# Side-chain chemistry in a minibinder for phosphoglycolate phosphatase

How can a small protein hold on to a surface where charged and oily side chains lie side by side? Charged groups give up water reluctantly unless offered a polar partner, whereas nonpolar groups favor a close-fitting cover. This was the problem posed by a largely helical site on phosphoglycolate phosphatase from Verrucomicrobiota.

Target sequence: MPSLQAFIFDLDGTLIDSLADLAAAVNRMLVEHSYPERELAVFPEYIGDGVRQLVWRALPEYARTDEIIDNCLRDYQKHYADNWRDKTVVYDGMLETLSALRARGMKLGCISNKPHRFTTLCCEHFFPLGTFDFVFGQREHVERKPDPAGAIEAAALLNIDISACAYVGDSGIDMSFAKNSGMYGIGVSWGFRSVEELKEHGAKVIVDKPAELLEV

Starting binder, 64 residues: KMKLTPREEKLYDKLFRLFVENGPKPMDEDFLREHFDFDSLSDDELKFLFFAMEKVNNGDADFV

The predicted pose of the binder on its target:
């Protein structure tokens, strides 16, 4: 077990339960473009690999051209700008856990494949000011997870060896990101993907509730 | 490929929050003049602000 100095978190499915709002915005876009809606139950599989992939996965196969994806993506983002906080909540116990980690001197960050402006908007709305030392969503100049670029940037910003950072996430992409980056990968069981997927992608430990992060 | 300066990041964040808080509905020059002090911005900052407004209005805000 490395001596950890930082905990860096995914957003959707880890810090916030955003499934309903993401699904609603996608389905509003689908209906607007005369495509079939998707059942809520499929959206966990769609989320986590960037917003373009979310739209691509939600669209019927015959509609997956760059032009249609671009137009649908723009409309999805307008809908999500309307409803992003309608049903979204912080997972139970998370606020207390983040506060306790900071009280122990841990640095906290967020790295998400969610578009950067929505990532910062969500973090500032749902968490007290000063909770995170940095927040990185998806930005054009930085390759998205599981590429290690965002983690390298975070470690440099914090002036902490990347091996002293834990990455906390709810998907195989998050565990692969931790592995590719040299961070300590912690899988959470309360999010969008299965414990089996987390193990398959190299989770070092799996926690069942936020307070367990205090004992890692 | 575009990397924003720290000043541009602040302007974009403020603009995006205003967009979300006031609608979201398309912004125009009158909206910008209402919420930003144009006299305190350089010419390059004003150009950036109008560019950012068009990105946000078009739904492209998240990839700048």

Every structure here was a computed model and every binding outcome a prediction, with nothing measured. Each mutant was made from, and compared with, the template, meaning the best design up to that point.

## 1. Position 19

Following the substitution of tryptophan for the binder's Phe19, the complex showed greatly improved predicted binding. In helix 1, phenylalanine had only grazed the target's Ala81. Tryptophan rested against both Ala81 and Lys78, and the binder's Arg17 gained packing against target Glu124. The larger ring probably reached nonpolar surface offered by the alanine methyl group and the lysine's hydrocarbon stem. This mutant became the template.

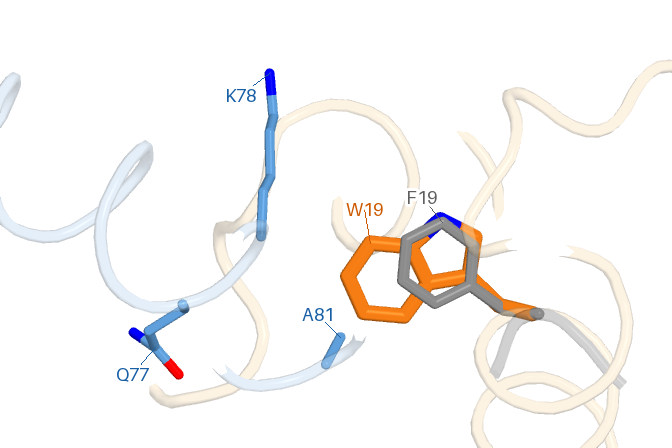
Tryptophan in place of Phe19 near target Gln77, Lys78 and Ala81, with the old side chain gray, the new one orange and target residues blue. The close-ups each come from a single predicted structure, whose polar contacts are dashed; a bond that most other predictions lack is treated as absent in the text.

## 2. Position 16

With isoleucine in place of the binder's Phe16, the predicted verdict was a heavy loss. The phenyl ring, also in helix 1, had lain against target Arg117 and Phe118, but the mutant could not be placed reliably on the target. Isoleucine is hydrophobic too, so the result suggested a need for the ring's flat shape and reach. The template was retained.

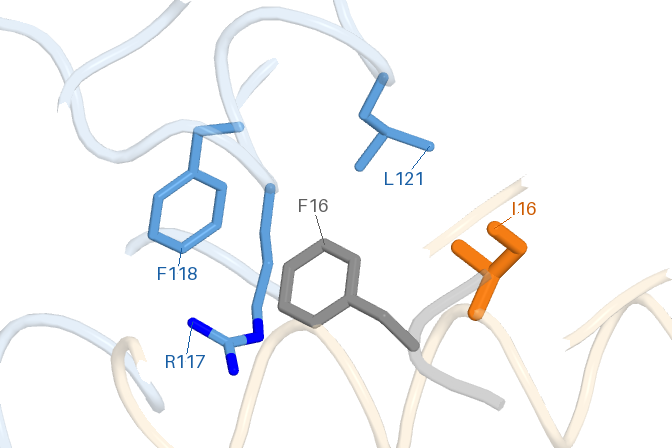
Isoleucine in place of Phe16, with target Arg117, Phe118 and Leu121.

## 3. Positions 16 and 23

The mutant with histidine in place of Phe16 and alanine in place of Gly23 was predicted to bind far worse. Phe16 had covered target Arg117 and Phe118, while Gly23, in a loop, had brushed target Asp82. No dependable complex emerged. Histidine's smaller, more polar ring may have suited the patch poorly, but alanine could also have strained the loop. Neither was kept.

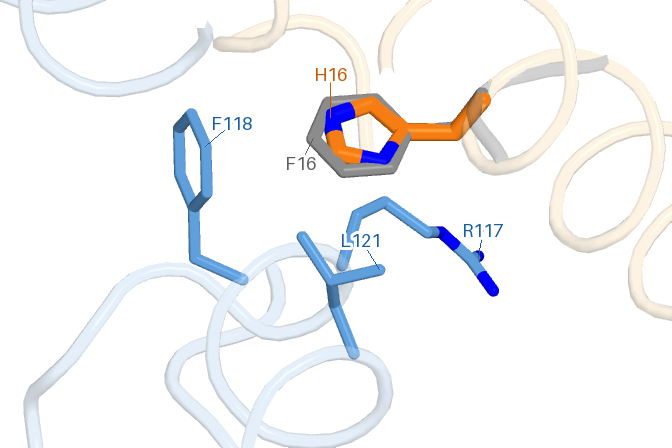
Histidine in place of Phe16, laid onto the template's pose, with target Arg117, Phe118 and Leu121.

## 4. Positions 9 and 23

Once threonine replaced Glu9 and histidine replaced Gly23, the design became a weaker binder in the prediction. Glu9, in helix 1, had formed a salt bridge with target Arg117, which the short, neutral threonine scarcely reached. His23 went well beyond glycine's faint contact, hydrogen-bonding to the backbone of target Lys78 and lying against Lys78, Ala81 and Asp82. However, the binder's Pro24 lost its hold on Ala81 and Asp82. The new contacts apparently did not repay these losses, and the template stood.

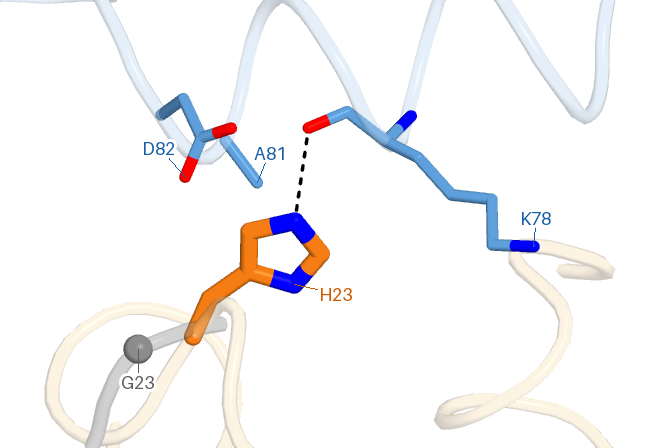
Histidine in place of Gly23, with target Lys78, Ala81 and Asp82.

## 5. Positions 16 and 20

With glutamine in place of Phe16 and aspartate in place of Val20, affinity was expected to fall steeply. These helix 1 neighbors had covered a mostly nonpolar patch, Phe16 meeting target Arg117 and Phe118, and Val20 meeting Trp84 and Leu121. The mutant had no trustworthy binding arrangement. Burying an amide and a carboxylate there would plausibly cost hydration with little return, though their separate effects were unknown. Both were discarded.

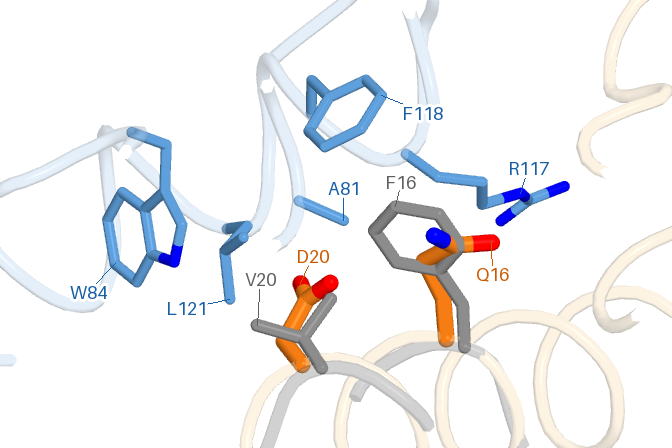
Aspartate in place of Val20 and glutamine in place of Phe16, laid onto the template's pose, with target Ala81, Trp84, Arg117, Phe118 and Leu121.

## 6. Position 57

For the mutant with leucine in place of Asn57, predicted binding deteriorated sharply. This helix 3 asparagine had made only glancing contact with target Lys78, yet without it the binder's placement became uncertain. The contacts did not explain so large an effect; the asparagine may have supported the binder's own structure. It stayed in the template.

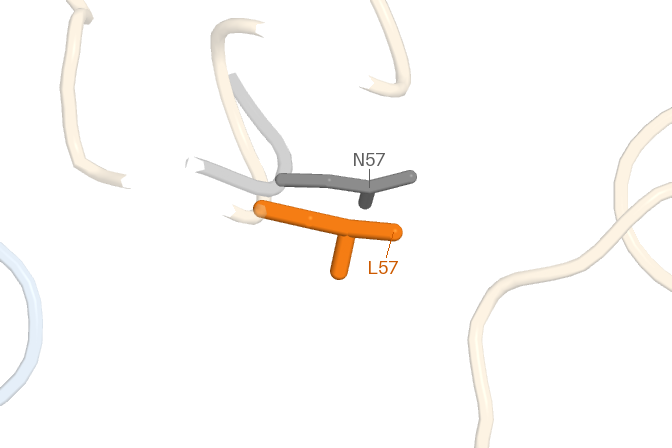
Leucine in place of Asn57, with no target residue close enough to be drawn.

## 7. Positions 56 and 61

Following the substitution of leucine for both Val56 and Ala61, the complex showed improved predicted binding. Position 56, in helix 3, had no persistent target contact before or after. In the following loop, Ala61 had just skimmed target Gln77 and Arg117, whereas Leu61 nestled against Gln77 and Phe118.

That added nonpolar contact was the likelier cause, although Leu56 was never tested alone. The gain came despite the loss of binder Asp60's salt bridge to target Arg74, Arg17's packing against Glu124 and Pro24's against Ala81. Both leucines entered the template.

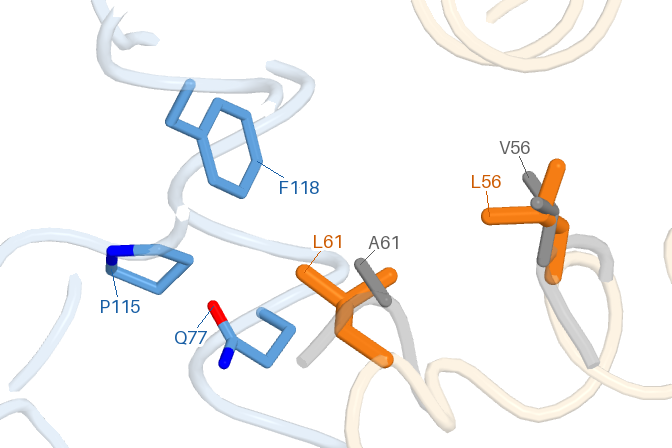
Leucine in place of both Ala61 and Val56, with target Gln77, Pro115 and Phe118.

## 8. Positions 1 and 24

With tyrosine in place of Lys1 and glycine in place of Pro24, the predicted verdict was a gain. The terminal lysine had leaned on target Glu140 and formed a salt bridge with it. Tyrosine gave up the charge pairing but lay across both Glu140 and His141. Pro24 by then had no steady contact, and glycine lightly touched target Lys78 and Ala81. Broader coverage by the ring or a freer loop could each have helped. Both were carried forward.

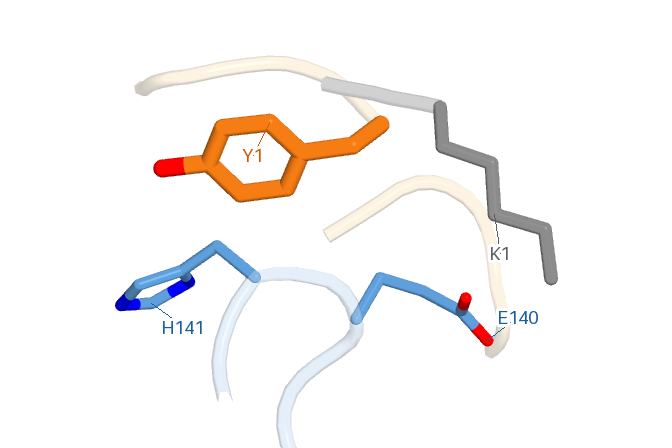
Tyrosine in place of Lys1, with target Glu140 and His141.

## 9. Positions 12 and 23

The mutant with lysine in place of Tyr12 and tyrosine in place of Gly23 was predicted to bind much worse. Tyr12, in helix 1, had rested against target Arg117. Lysine kept that contact but brought positive charge beside positive charge, a likely penalty. Tyr23 settled against target Asp82, where glycine had skirted Lys78, Ala81 and Asp82. Target Glu140 also lost its packing with binder Tyr1 and its backbone hydrogen bond with binder Val64. Neither substitution could be blamed alone, and neither was adopted.

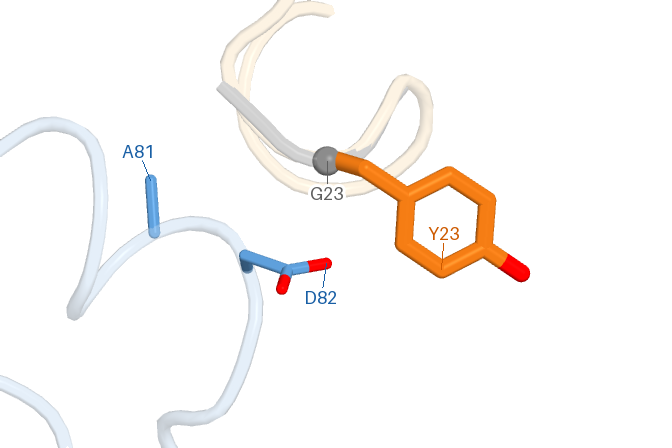
Tyrosine in place of Gly23, with target Ala81 and Asp82.

## 10. Position 16

Once tryptophan replaced Phe16, the design became a weaker binder in the model. Both rings contacted target Arg117, Phe118 and Leu121, but the mutant lost the backbone hydrogen bond between binder Val64 and target Glu140. The extra bulk found no new partner and may have shifted the binder slightly. Phenylalanine remained.

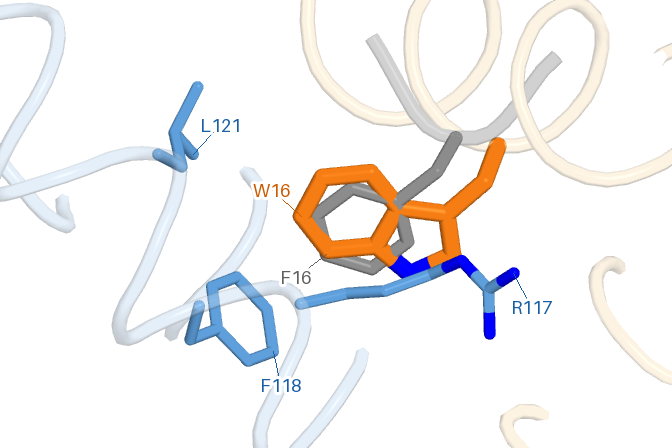
Tryptophan in place of Phe16, with target Arg117, Phe118 and Leu121.

## 11. Positions 1 and 16

With arginine in place of Tyr1 and valine in place of Phe16, affinity was expected to drop sharply. Tyr1 had covered target Glu140 and His141, whereas arginine hardly met Glu140 despite its opposite charge. Valine kept contact with target Arg117 but fell short of Phe118 and Leu121. Val64's backbone bond to Glu140 disappeared, as did a potentially repulsive approach of binder Asp62 to the same residue. Losing both rings probably outweighed any such relief. The template was unchanged.

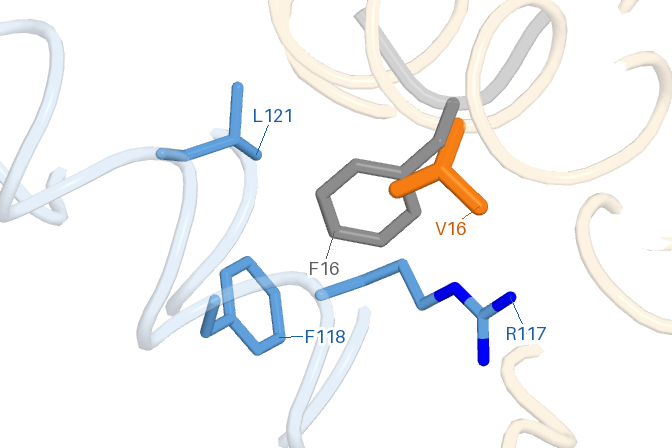
Valine in place of Phe16, with target Arg117, Phe118 and Leu121.

## 12. Position 59

For the mutant with leucine in place of Gly59, predicted binding deteriorated severely. This loop glycine had lightly touched target Arg74, Gln77 and Lys78, and the mutant yielded no convincing complex. There may have been no room for a side chain, or the loop may have needed backbone angles that glycine adopts most easily. Gly59 was kept.

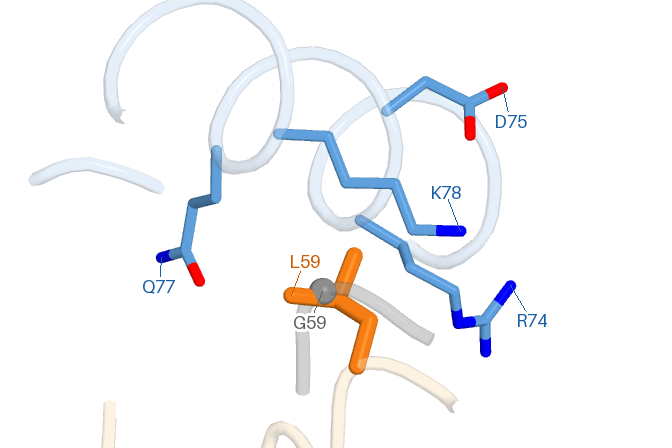
Leucine in place of Gly59, with target Arg74, Asp75, Gln77 and Lys78.

## 13. Positions 57 and 61

Following the substitution of glutamine for Asn57 and tryptophan for Leu61, the complex showed badly impaired predicted binding. Glutamine, like asparagine, only grazed target Lys78. Trp61 added target Pro115 to leucine's partners, Gln77 and Phe118, and the backbone of binder Asn58 gained a hydrogen bond to target Arg74. However, Phe16 lost contact with target Leu121. The large ring may have pried helix 1 away, but position 57 had already proved sensitive and could have been responsible. Both were dropped.

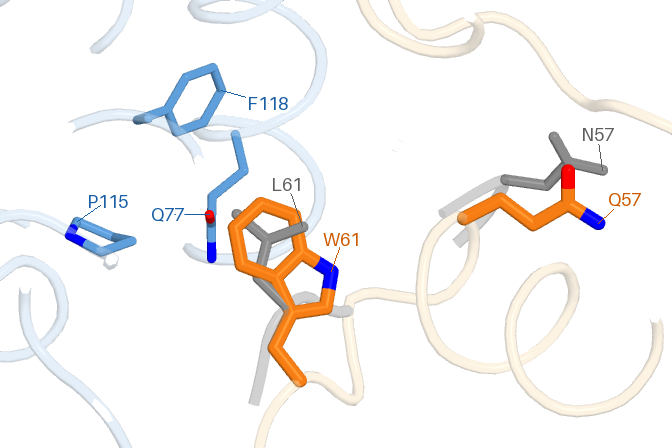
Tryptophan in place of Leu61 and glutamine in place of Asn57, with target Gln77, Pro115 and Phe118.

## 14. Position 60

With tyrosine in place of Asp60, the predicted verdict was a loss. In the template, this loop aspartate had only faint contact with target Arg74, whereas tyrosine both lay against the arginine and hydrogen-bonded to it. The contacts therefore did not account for the result, although removing a negative charge near arginine might have mattered. Asp60 stayed.

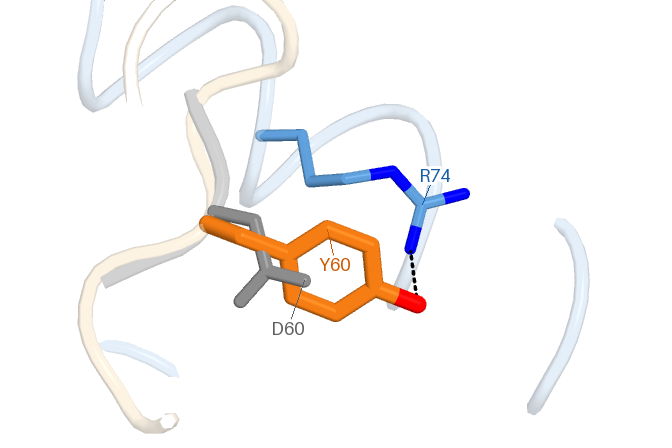
Tyrosine in place of Asp60, with target Arg74.

## 15. Position 19

The mutant with phenylalanine in place of Trp19 was predicted to bind worse. This time phenylalanine reached the same target residues as tryptophan, Lys78 and Ala81, so the partners alone did not explain the difference. Tryptophan's broader face presumably covered them more fully, in keeping with the first mutant. Trp19 was retained.

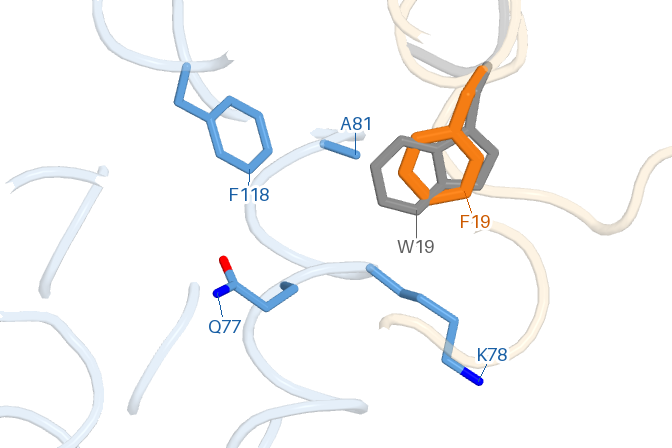
Phenylalanine in place of Trp19, with target Gln77, Lys78, Ala81 and Phe118.

## What the target asked of a binder

The best design was the eighth mutant, which differed from the start at Tyr1, Trp19, Gly24, Leu56 and Leu61. Its predicted binding was far better than the starting binder's, and its interface was modeled with confidence.

Final binder: YMKLTPREEKLYDKLFRLWVENGGKPMDEDFLREHFDFDSLSDDELKFLFFAMEKLNNGDLDFV

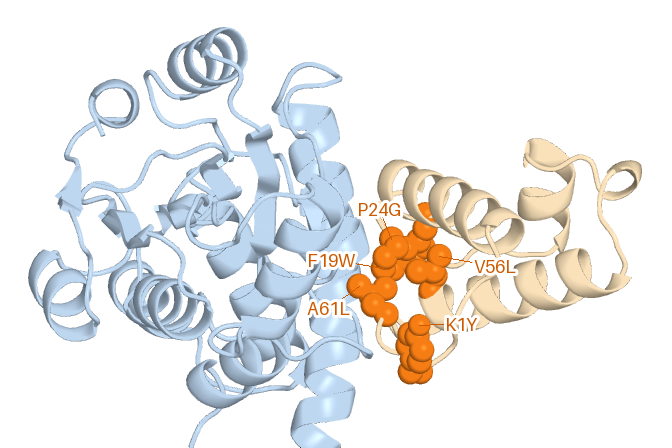
The whole final complex, with the target pale blue, the binder pale orange and side chains that differ from the start as orange spheres.

The predictions favored a nonpolar center on helix 1, sized to fit: phenylalanine at 16 against target Arg117, Phe118 and Leu121, and tryptophan at 19 against Lys78 and Ala81. Val20 extended this surface over target Trp84 and Leu121. Leucine at 61, against target Gln77 and Phe118, and tyrosine at 1, against Glu140 and His141, also belonged to the favored design, though each arrived with a second substitution.

Around this center, the favored models paired charges, with binder Glu9 and Asp13 bridging to target Arg117 and binder Arg17 to target Glu124. Tyr12 gave Arg117 an uncharged aromatic neighbor, and Val64's backbone bonded to that of target Glu140.

The predictions argued against smaller, more polar or bulkier residues at 16, bulk at Gly59, and replacing Asn57 or Asp60. Less certainly, because the evidence came from double mutants, they disfavored positive charge at 12, a carboxylate at 20, tryptophan at 61 and losing Glu9 or Gly23. Overall, they favored added contact when the fit of helix 1 and its charge pairs was preserved.